Side-chain replacements in a minibinder against a bacterial eL8-family protein

A glutamate at the start of a helix, with its backbone open to hydrogen bonding, marks this site on a bacterial ribosomal protein eL8/eL30/eS12/Gadd45 domain-containing protein. The rest of the site mixes leucines and small residues with several arginines.

The target sequence is: MSREQLRLLGLARRAGAVVVGTEAVRRSLRRGELGVVVLAGDCSRRVEEKVGRLARYRGVPTIVGPEAAELGRILGKGPVGSAGVKRGELARGILQSRSLDFSSTSVEER

The 68-residue minibinder starts as: SEHKRDLRERKRMIVAAYRILNELRRRHPGNPEITARVESLMRRIKEAGDAPTLLAVLLEVEELAEAA

A model of the two together, with the target as the first chain:
Amino acid sequence: MSREQLRLLGLARRAGAVVVGTEAVRRSLRRGELGVVVLAGDCSRRVEEKVGRLARYRGVPTIVGPEAAELGRILGKGPVGSAGVKRGELARGILQSRSLDFSSTSVEER
Amino acid sequence: SEHKRDLRERKRMIVAAYRILNELRRRHPGNPEITARVESLMRRIKEAGDAPTLLAVLLEVEELAEAA
């Protein structure tokens, strides 16, 4: 994630638009509440599979973020393996600011 | 209702930004550069007419908070 994306993530936290933790993210994905998923750069393979697979199935884009310790600091928490941003202008802004190849994420979009 | 959700999110972002800016002004009493920048950003938030403009200003708020 870029510095701009991380600042938008911090704004999303302050605006109450962030869901934190693997089980909470999976629950929100099942409910169709998320516009983007952020995985820590050092998240376990188990977390990536549990969250990433569900996000792909639901058509929700996934971004690789900083390591869990830094992601946690941005979100005002201890280390965070996965987080979600609720659908809205902040989630759209994070996606518009990313430098990821569109083709690598096109399967996960609606 | 998606329009209404976007408006609620925008309002929450504005409230959060004003809290940041007031905190910065309070922590740096007597610093005219910070006070002027805080007042300018507050005015720009109020005057933002669309979501991209508002988000750009809010990113400046976060940048100022990070630097201070």
């Amino acid at each position: 994630m870029s510095r701009e994306q991380l600042r938008l993530l911090g704004l999303a936290r302050r605006a109450g638009a962030v869901v934190v933790g693997t089980e909470a993210v999976r629950r929100s994905l099942r409910r169709g509440e998320l516009g983007v998923v952020v995985l820590a750069g050092d998240c376990s393979r188990r977390v990536e599979e549990k969250v990433g697979r569900l996000a792909r199935y639901r058509g929700v884009p996934t971004i690789v973020g900083p390591e869990a310790a830094e992601l946690g600091r941005i979100l005002g928490k201890g280390p965070v393996g996965s987080a979600g941003v609720k659908r809205g202008e902040l989630a759209r802004g994070i996606l518009q600011s990313r430098s990821l190849d569109f083709s690598s994420t096109s399967v996960e979009e609606r | 209702s998606e329009h209404k959700r976007d408006l609620r999110e925008r309002k929450r972002m504005i409230v959060a930004a004003y809290r940041i800016l007031n905190e910065l002004r309070r922590r740096h009493p007597g610093n005219p550069e910070i006070t002027a920048r805080v007042e300018s950003l507050m005015r720009r938030i109020k005057e933002a007419g669309d979501a991209p403009t508002l988000l750009a200003v809010l990113l400046e708020v976060e940048e100022l908070a990070e630097a201070a």

The binder's first helix places Glu9 against the backbone of target Glu89 and Leu90, while its third helix lies across target Arg7, Leu8 and Leu11. All structures here are computed, and each change in binding is a model's estimate of the interface, not a measurement. Every variant is built on and compared with the parent sequence, meaning the best design so far.

What does R12E + L59P do to the starting design?

It brings a predicted loss. In the parent sequence, Arg12 rests on target Ala15, and Leu59 on target Glu4, Arg7 and Leu8. The variant cannot be placed reliably, so its contacts are unknown. Proline lacks a backbone amide hydrogen and may disrupt the third helix, though the charge reversal could also contribute.

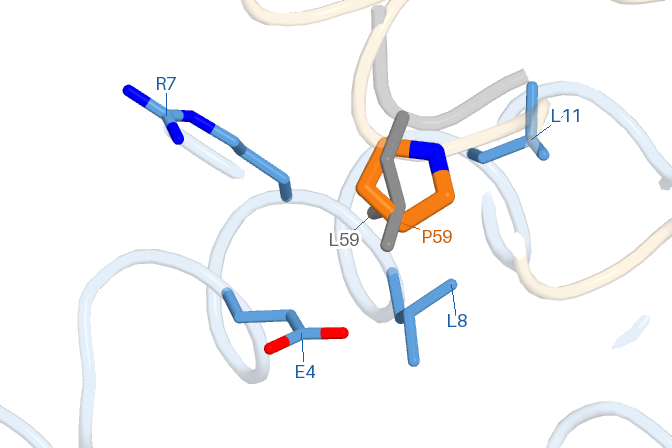
L59P is shown near target Glu4, Arg7, Leu8 and Leu11, with the old side chain gray, the new one orange and target residues blue. Each close-up shows one of several predicted models, with close polar atoms joined by dashes; a bond that most other predictions lack is treated as absent in the text.

How does A51G + E62M fare?

The predicted gain is large, and this becomes the parent sequence. Binder Met62 gives up glutamate's salt bridge to target Arg14, keeps contact with target Arg7 and Leu11, and adds Gly10. Binder Gly51 only grazes target Glu89, which alanine leaned on. A flexible nonpolar chain plausibly suits the glycine and leucine surface better than a carboxylate, although either replacement may contribute.

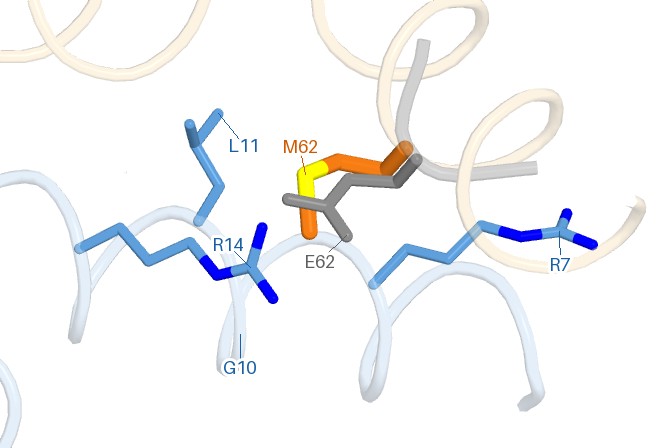
E62M is shown with target Arg7, Gly10, Leu11 and Arg14.

What follows from I20M + E39A?

The pair is computed to be favorable and is carried forward. Binder Met20 lies against target Arg14, as isoleucine did, while position 39 in the second helix has no lasting target contact in either form. Methionine may adapt better to the arginine's hydrocarbon stem, but the contacts do not explain the difference.

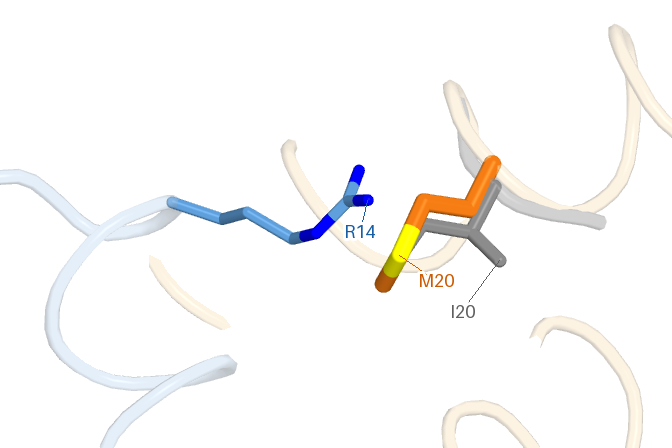
I20M is shown beside target Arg14.

And what of E2R + L58G?

This yields a predicted gain, and both replacements stay. Binder position 2 trades its salt bridge with target Arg92 for one with target Glu108 and touches Glu109, despite now facing a like charge in Arg92. Binder Arg5 also pairs with target Glu109. Gly58 keeps little of leucine's contact with target Leu11. The new charge pairs may help, or the lost bulk may let the helix settle.

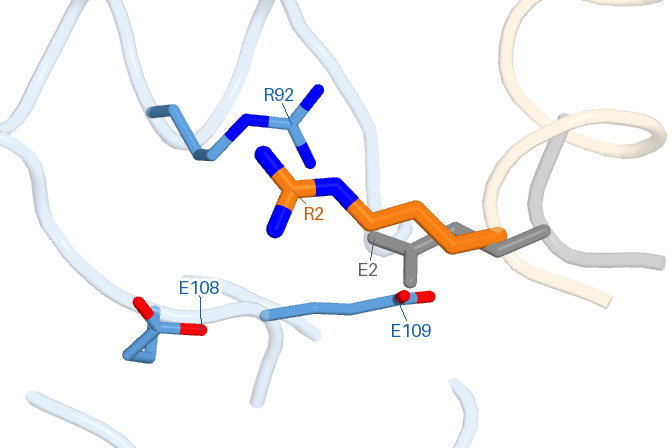
E2R is shown with target Arg92, Glu108 and Glu109.

Where does R12F + G58E lead?

It leads to a large predicted loss. Binder Arg12 normally meets target Ala15, and Gly58 skims target Leu11, but the variant has no dependable modelled arrangement. Glutamate may force charge and bulk against the leucine, though its effect cannot be separated from that of phenylalanine.

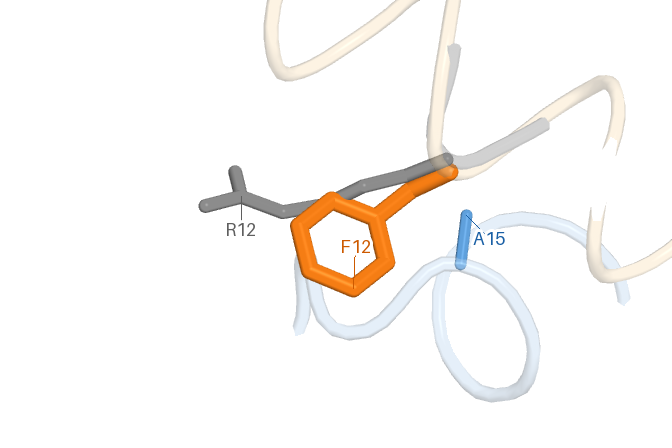
R12F is shown near target Ala15, with the variant laid onto the earlier design's pose.

What happens with R5Y + E9F?

The variant is computed to be unfavorable. Binder Glu9 hydrogen-bonds to the backbone of target Glu89 and Leu90, whereas Phe9 cannot and turns toward target Gly16, Ala17 and Lys86. Binder Tyr5 lies on target Arg87, relieving a like-charge pairing but losing the salt bridge to target Glu109. A carboxylate suits the exposed amides at a helix start, so its removal is a likely cost.

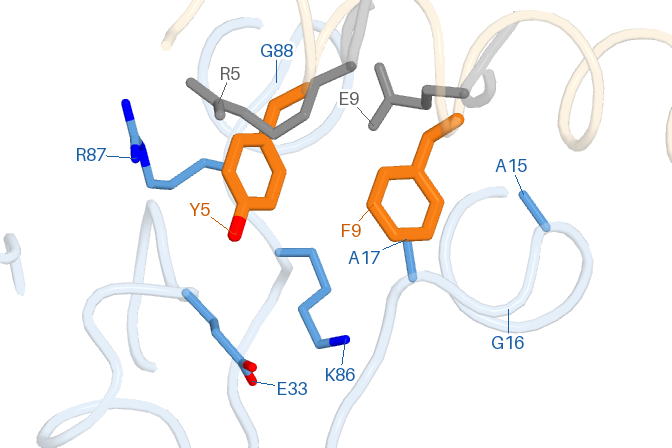
R5Y + E9F is shown with target residues including Gly16, Ala17, Lys86, Arg87 and Gly88.

How does D6Y + M62E compare with the parent sequence?

A large predicted loss results. Binder Tyr6 still touches target Glu89 but lacks aspartate's salt bridge to target Arg92. Binder Glu62 regains its bridge to target Arg14 and hydrogen-bonds to the backbone of target Leu11, while leaving Arg7. These polar contacts may not repay the cost of stripping water from a charge, though the tyrosine may share the blame.

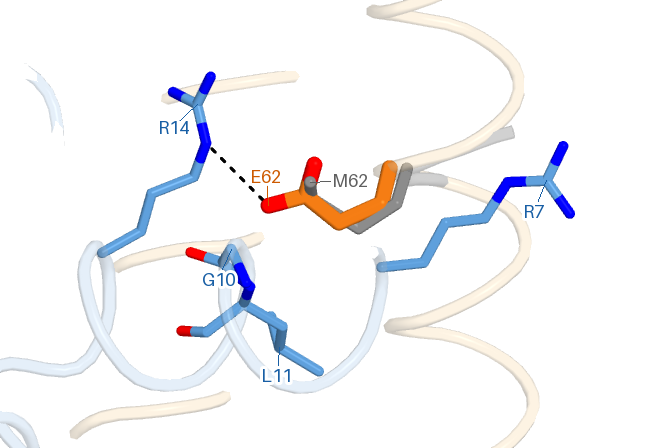
M62E is shown among target Arg7, Gly10, Leu11 and Arg14.

What is the effect of R5Y + L55H?

It is computed to be strongly unfavorable. Binder Leu55 spans target Leu8, Glu89 and Leu90, and histidine no longer reaches Leu8. Binder Tyr5 again rests on target Arg87 without the bridge to Glu109. A polar ring probably fits poorly between leucines, but tyrosine is never tried alone and its share is unknown.

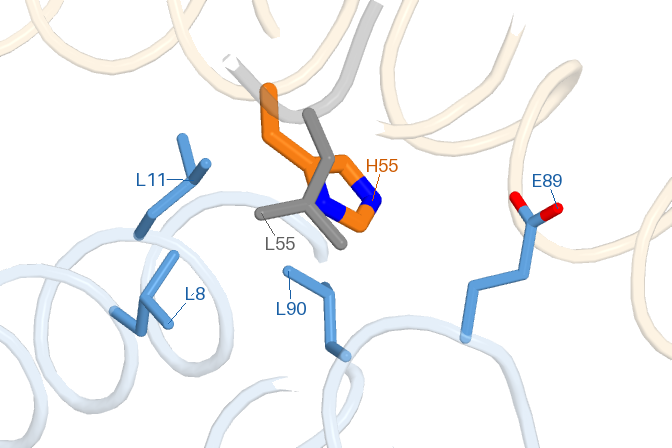
L55H is shown with target Leu8, Leu11, Glu89 and Leu90.

What comes of M13I + L59A?

A predicted gain makes this the new parent sequence. Binder Ile13 touches both target Leu11 and Leu90, where methionine met only Leu90. Binder Ala59 withdraws from target Glu4 and merely brushes Arg7, Leu8 and Leu11, while binder Glu63 gains a salt bridge to target Arg7. The branched isoleucine may fill the space between the leucines more snugly.

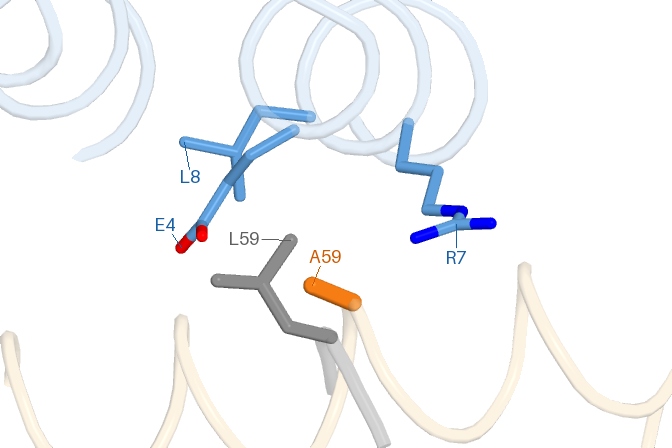
L59A is shown beside target Glu4, Arg7 and Leu8.

How does H3R + N31D turn out?

Predicted binding is essentially unchanged, and the parent sequence stays. Binder position 3 in the first helix and position 31 in a loop make no sustained target contact before or after, which probably explains the indifference.

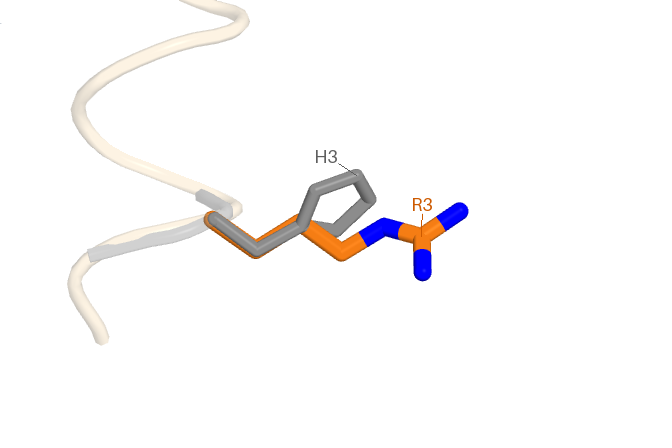
H3R is shown with no target residue close enough to be drawn.

What does M20D + M62N bring?

It brings a predicted loss. Binder Asp20 stays on target Arg14 and adds a salt bridge to it. Binder Asn62, however, only grazes target Gly10, Leu11 and Arg14, where methionine sat against Arg7, Gly10 and Leu11. Binder Glu66 also loses its bridge to target Arg7. The new charge pair apparently does not make up for the reduced nonpolar contact.

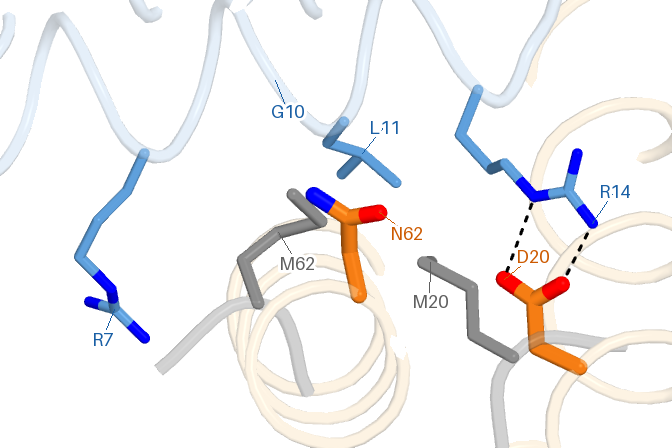
M20D + M62N is shown with target Arg7, Gly10, Leu11 and Arg14.

What about A56R + A59L?

The pair is computed to be about neutral and is not kept. Binder Leu59 recovers its contacts with target Glu4, Arg7 and Leu8, while position 56 stays clear of the target. Bulk at 59 therefore seems optional, which hints, without proving it, that Ile13 lies behind the earlier predicted gain.

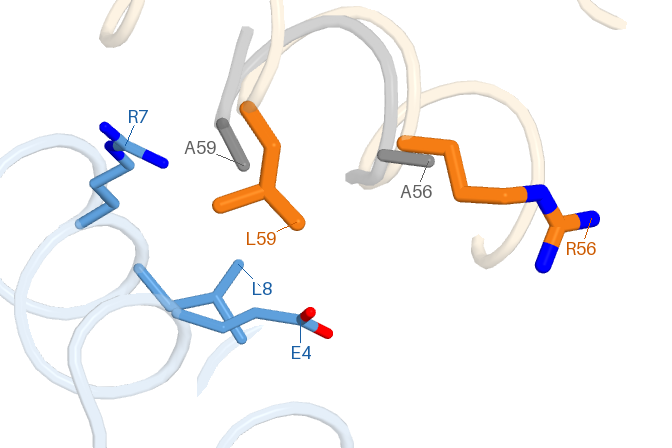
A56R + A59L is shown near target Glu4, Arg7 and Leu8.

How does the interface respond to R2Y + D6K?

There is little predicted change, so the parent sequence stands. Binder Lys6 exchanges aspartate's salt bridge with target Arg92 for one with target Glu89. Binder Tyr2 scarcely reaches target Arg92, shedding both arginine's close contact and its like charge. With opposite charges side by side, this patch seems able to partner either sign at position 6.

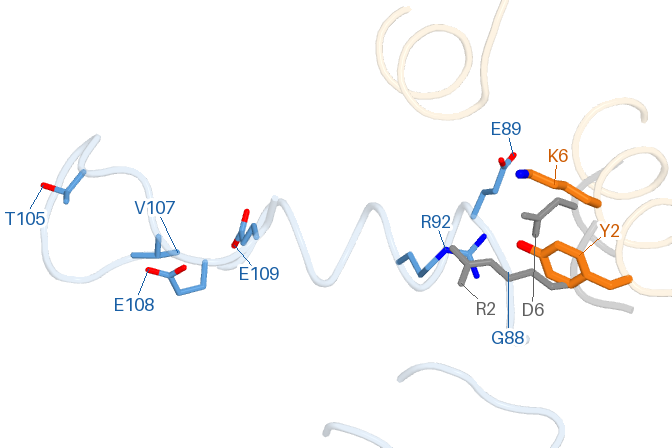
R2Y + D6K is shown with target residues including Glu89, Arg92, Glu108 and Glu109.

And how does it respond to D6F + R10H?

This combination is computed to be unfavorable. Binder Asp6 and Arg10 form salt bridges with target Arg92 and Glu89, respectively. Phe6 makes only glancing contact with target Glu89, and His10 has no stable partner. Binder Ile13 also slips off target Leu11. Removing both charge pairs without a substitute is a plausible cause.

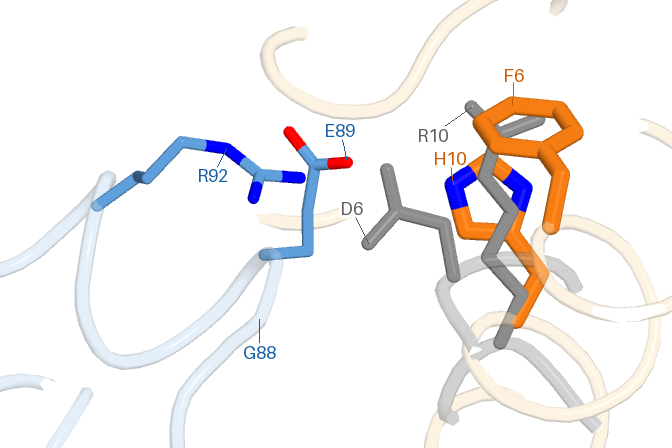
D6F + R10H is shown with target Gly88, Glu89 and Arg92.

What results from M20F + M62V?

The result is a predicted loss. Binder Phe20 keeps methionine's contact with target Arg14, which also gains a salt bridge from binder Glu23. Binder Val62 reaches only target Arg7, abandoning Gly10 and Leu11. Valine may be too short, and its branching is poorly suited to helices, though phenylalanine could also matter.

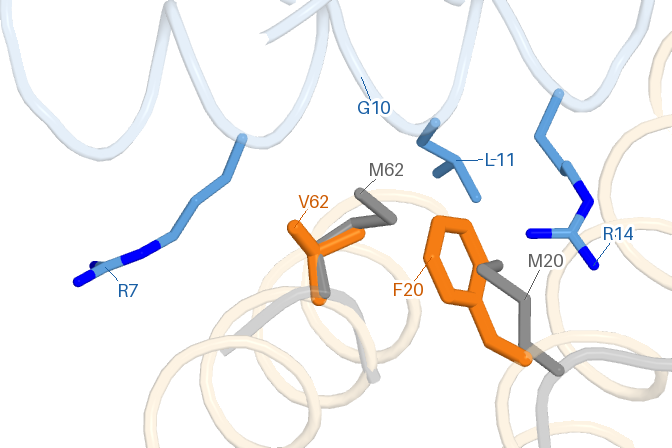
M20F + M62V is shown among target Arg7, Gly10, Leu11 and Arg14.

Where does R27E + M62F leave the design?

It is computed to be about level with the parent sequence, which is retained. Binder Phe62 covers target Arg7 and Gly10 but not Leu11, and position 27 remains off the interface. Binder Glu63 gains a salt bridge to target Arg3 as binder Glu66 loses its bridge to target Arg7. A flat ring over glycine seems a fair substitute for methionine.

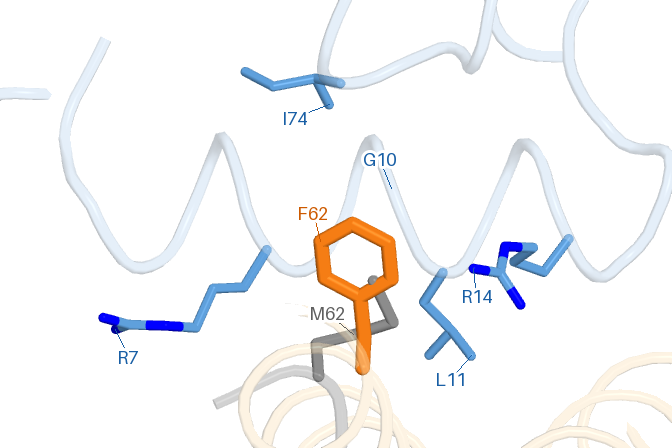
M62F is shown with target Arg7, Gly10, Leu11, Arg14 and Ile74.

What does D6L + G58Q do?

It produces a large predicted loss. In the parent sequence, Asp6 pairs with target Arg92 and Gly58 lies just within reach of target Leu11. The variant's placement is too uncertain to give new contacts. The resemblance to the G58E variant suggests that long polar chains fit badly at 58, but leucine also removes the charge at 6.

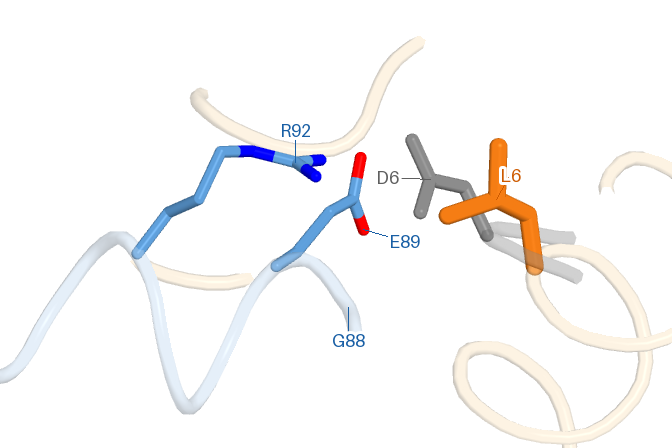
D6L is shown near target Gly88, Glu89 and Arg92.

How does I45V + M62Y fare?

Predicted binding holds about steady, and the variant is not adopted. Binder Tyr62, like phenylalanine, lies on target Arg7 and Gly10 without methionine's contact to Leu11. Binder Glu66 switches its salt bridge from target Arg7 to Arg14, and binder Glu63 pairs with target Arg3. Position 45 in the second helix stays out of contact. Again, a ring appears acceptable at 62.

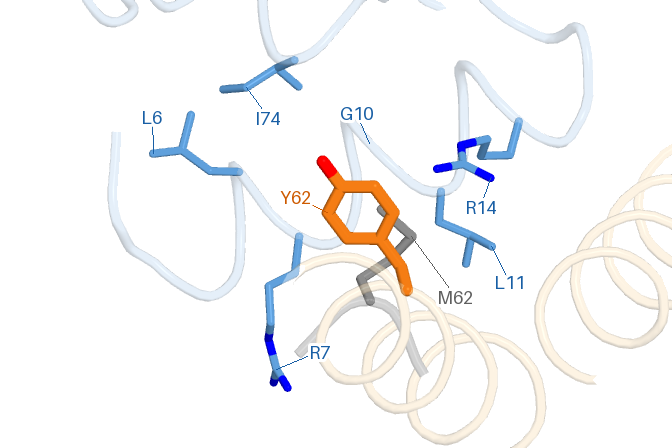
M62Y is shown with target residues including Arg7, Gly10, Leu11 and Arg14.

Which design is best overall?

It is the one carrying E2R + M13I + I20M + E39A + A51G + L58G + L59A + E62M, a large predicted gain over the start, with a confidently modelled interface.

Its sequence is: SRHKRDLRERKRIIVAAYRMLNELRRRHPGNPEITARVASLMRRIKEAGDGPTLLAVGAEVMELAEAA

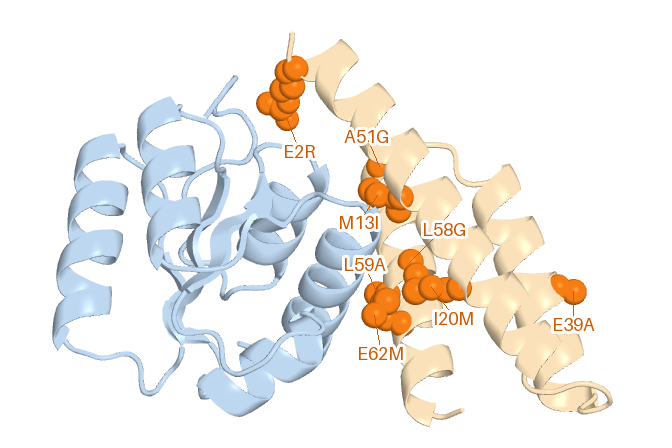
The whole final complex is shown with the target pale blue, the binder pale orange and side chains that differ from the start as orange spheres.

What does this target want from a binder?

The predictions favor a nonpolar center built from the first and third helices: Ile13 between target Leu11 and Leu90, Leu55 against target Glu89 and Leu90, and Met20 along target Arg14. Binder position 62 does best with a large uncharged side chain over target Arg7 and Gly10, whether methionine, phenylalanine or tyrosine. Glycine suits 58, while 59 accepts alanine or leucine.

Around that center, they favor binder Glu9 on the backbone of target Glu89 and Leu90, plus complementary charges: Arg10 for target Glu89, Arg5 for target Glu109, Glu63 and Glu66 for target Arg7, and aspartate or lysine at 6.

Because the replacements come in pairs, the warnings are inferences. Predicted losses accompany glutamate, asparagine or valine at binder position 62, long polar chains at 58, proline at 59, histidine at 55, and uncharged replacements at 5, 6, 9 or 10. Both variants that replace binder Arg12 are also computed to be unfavorable.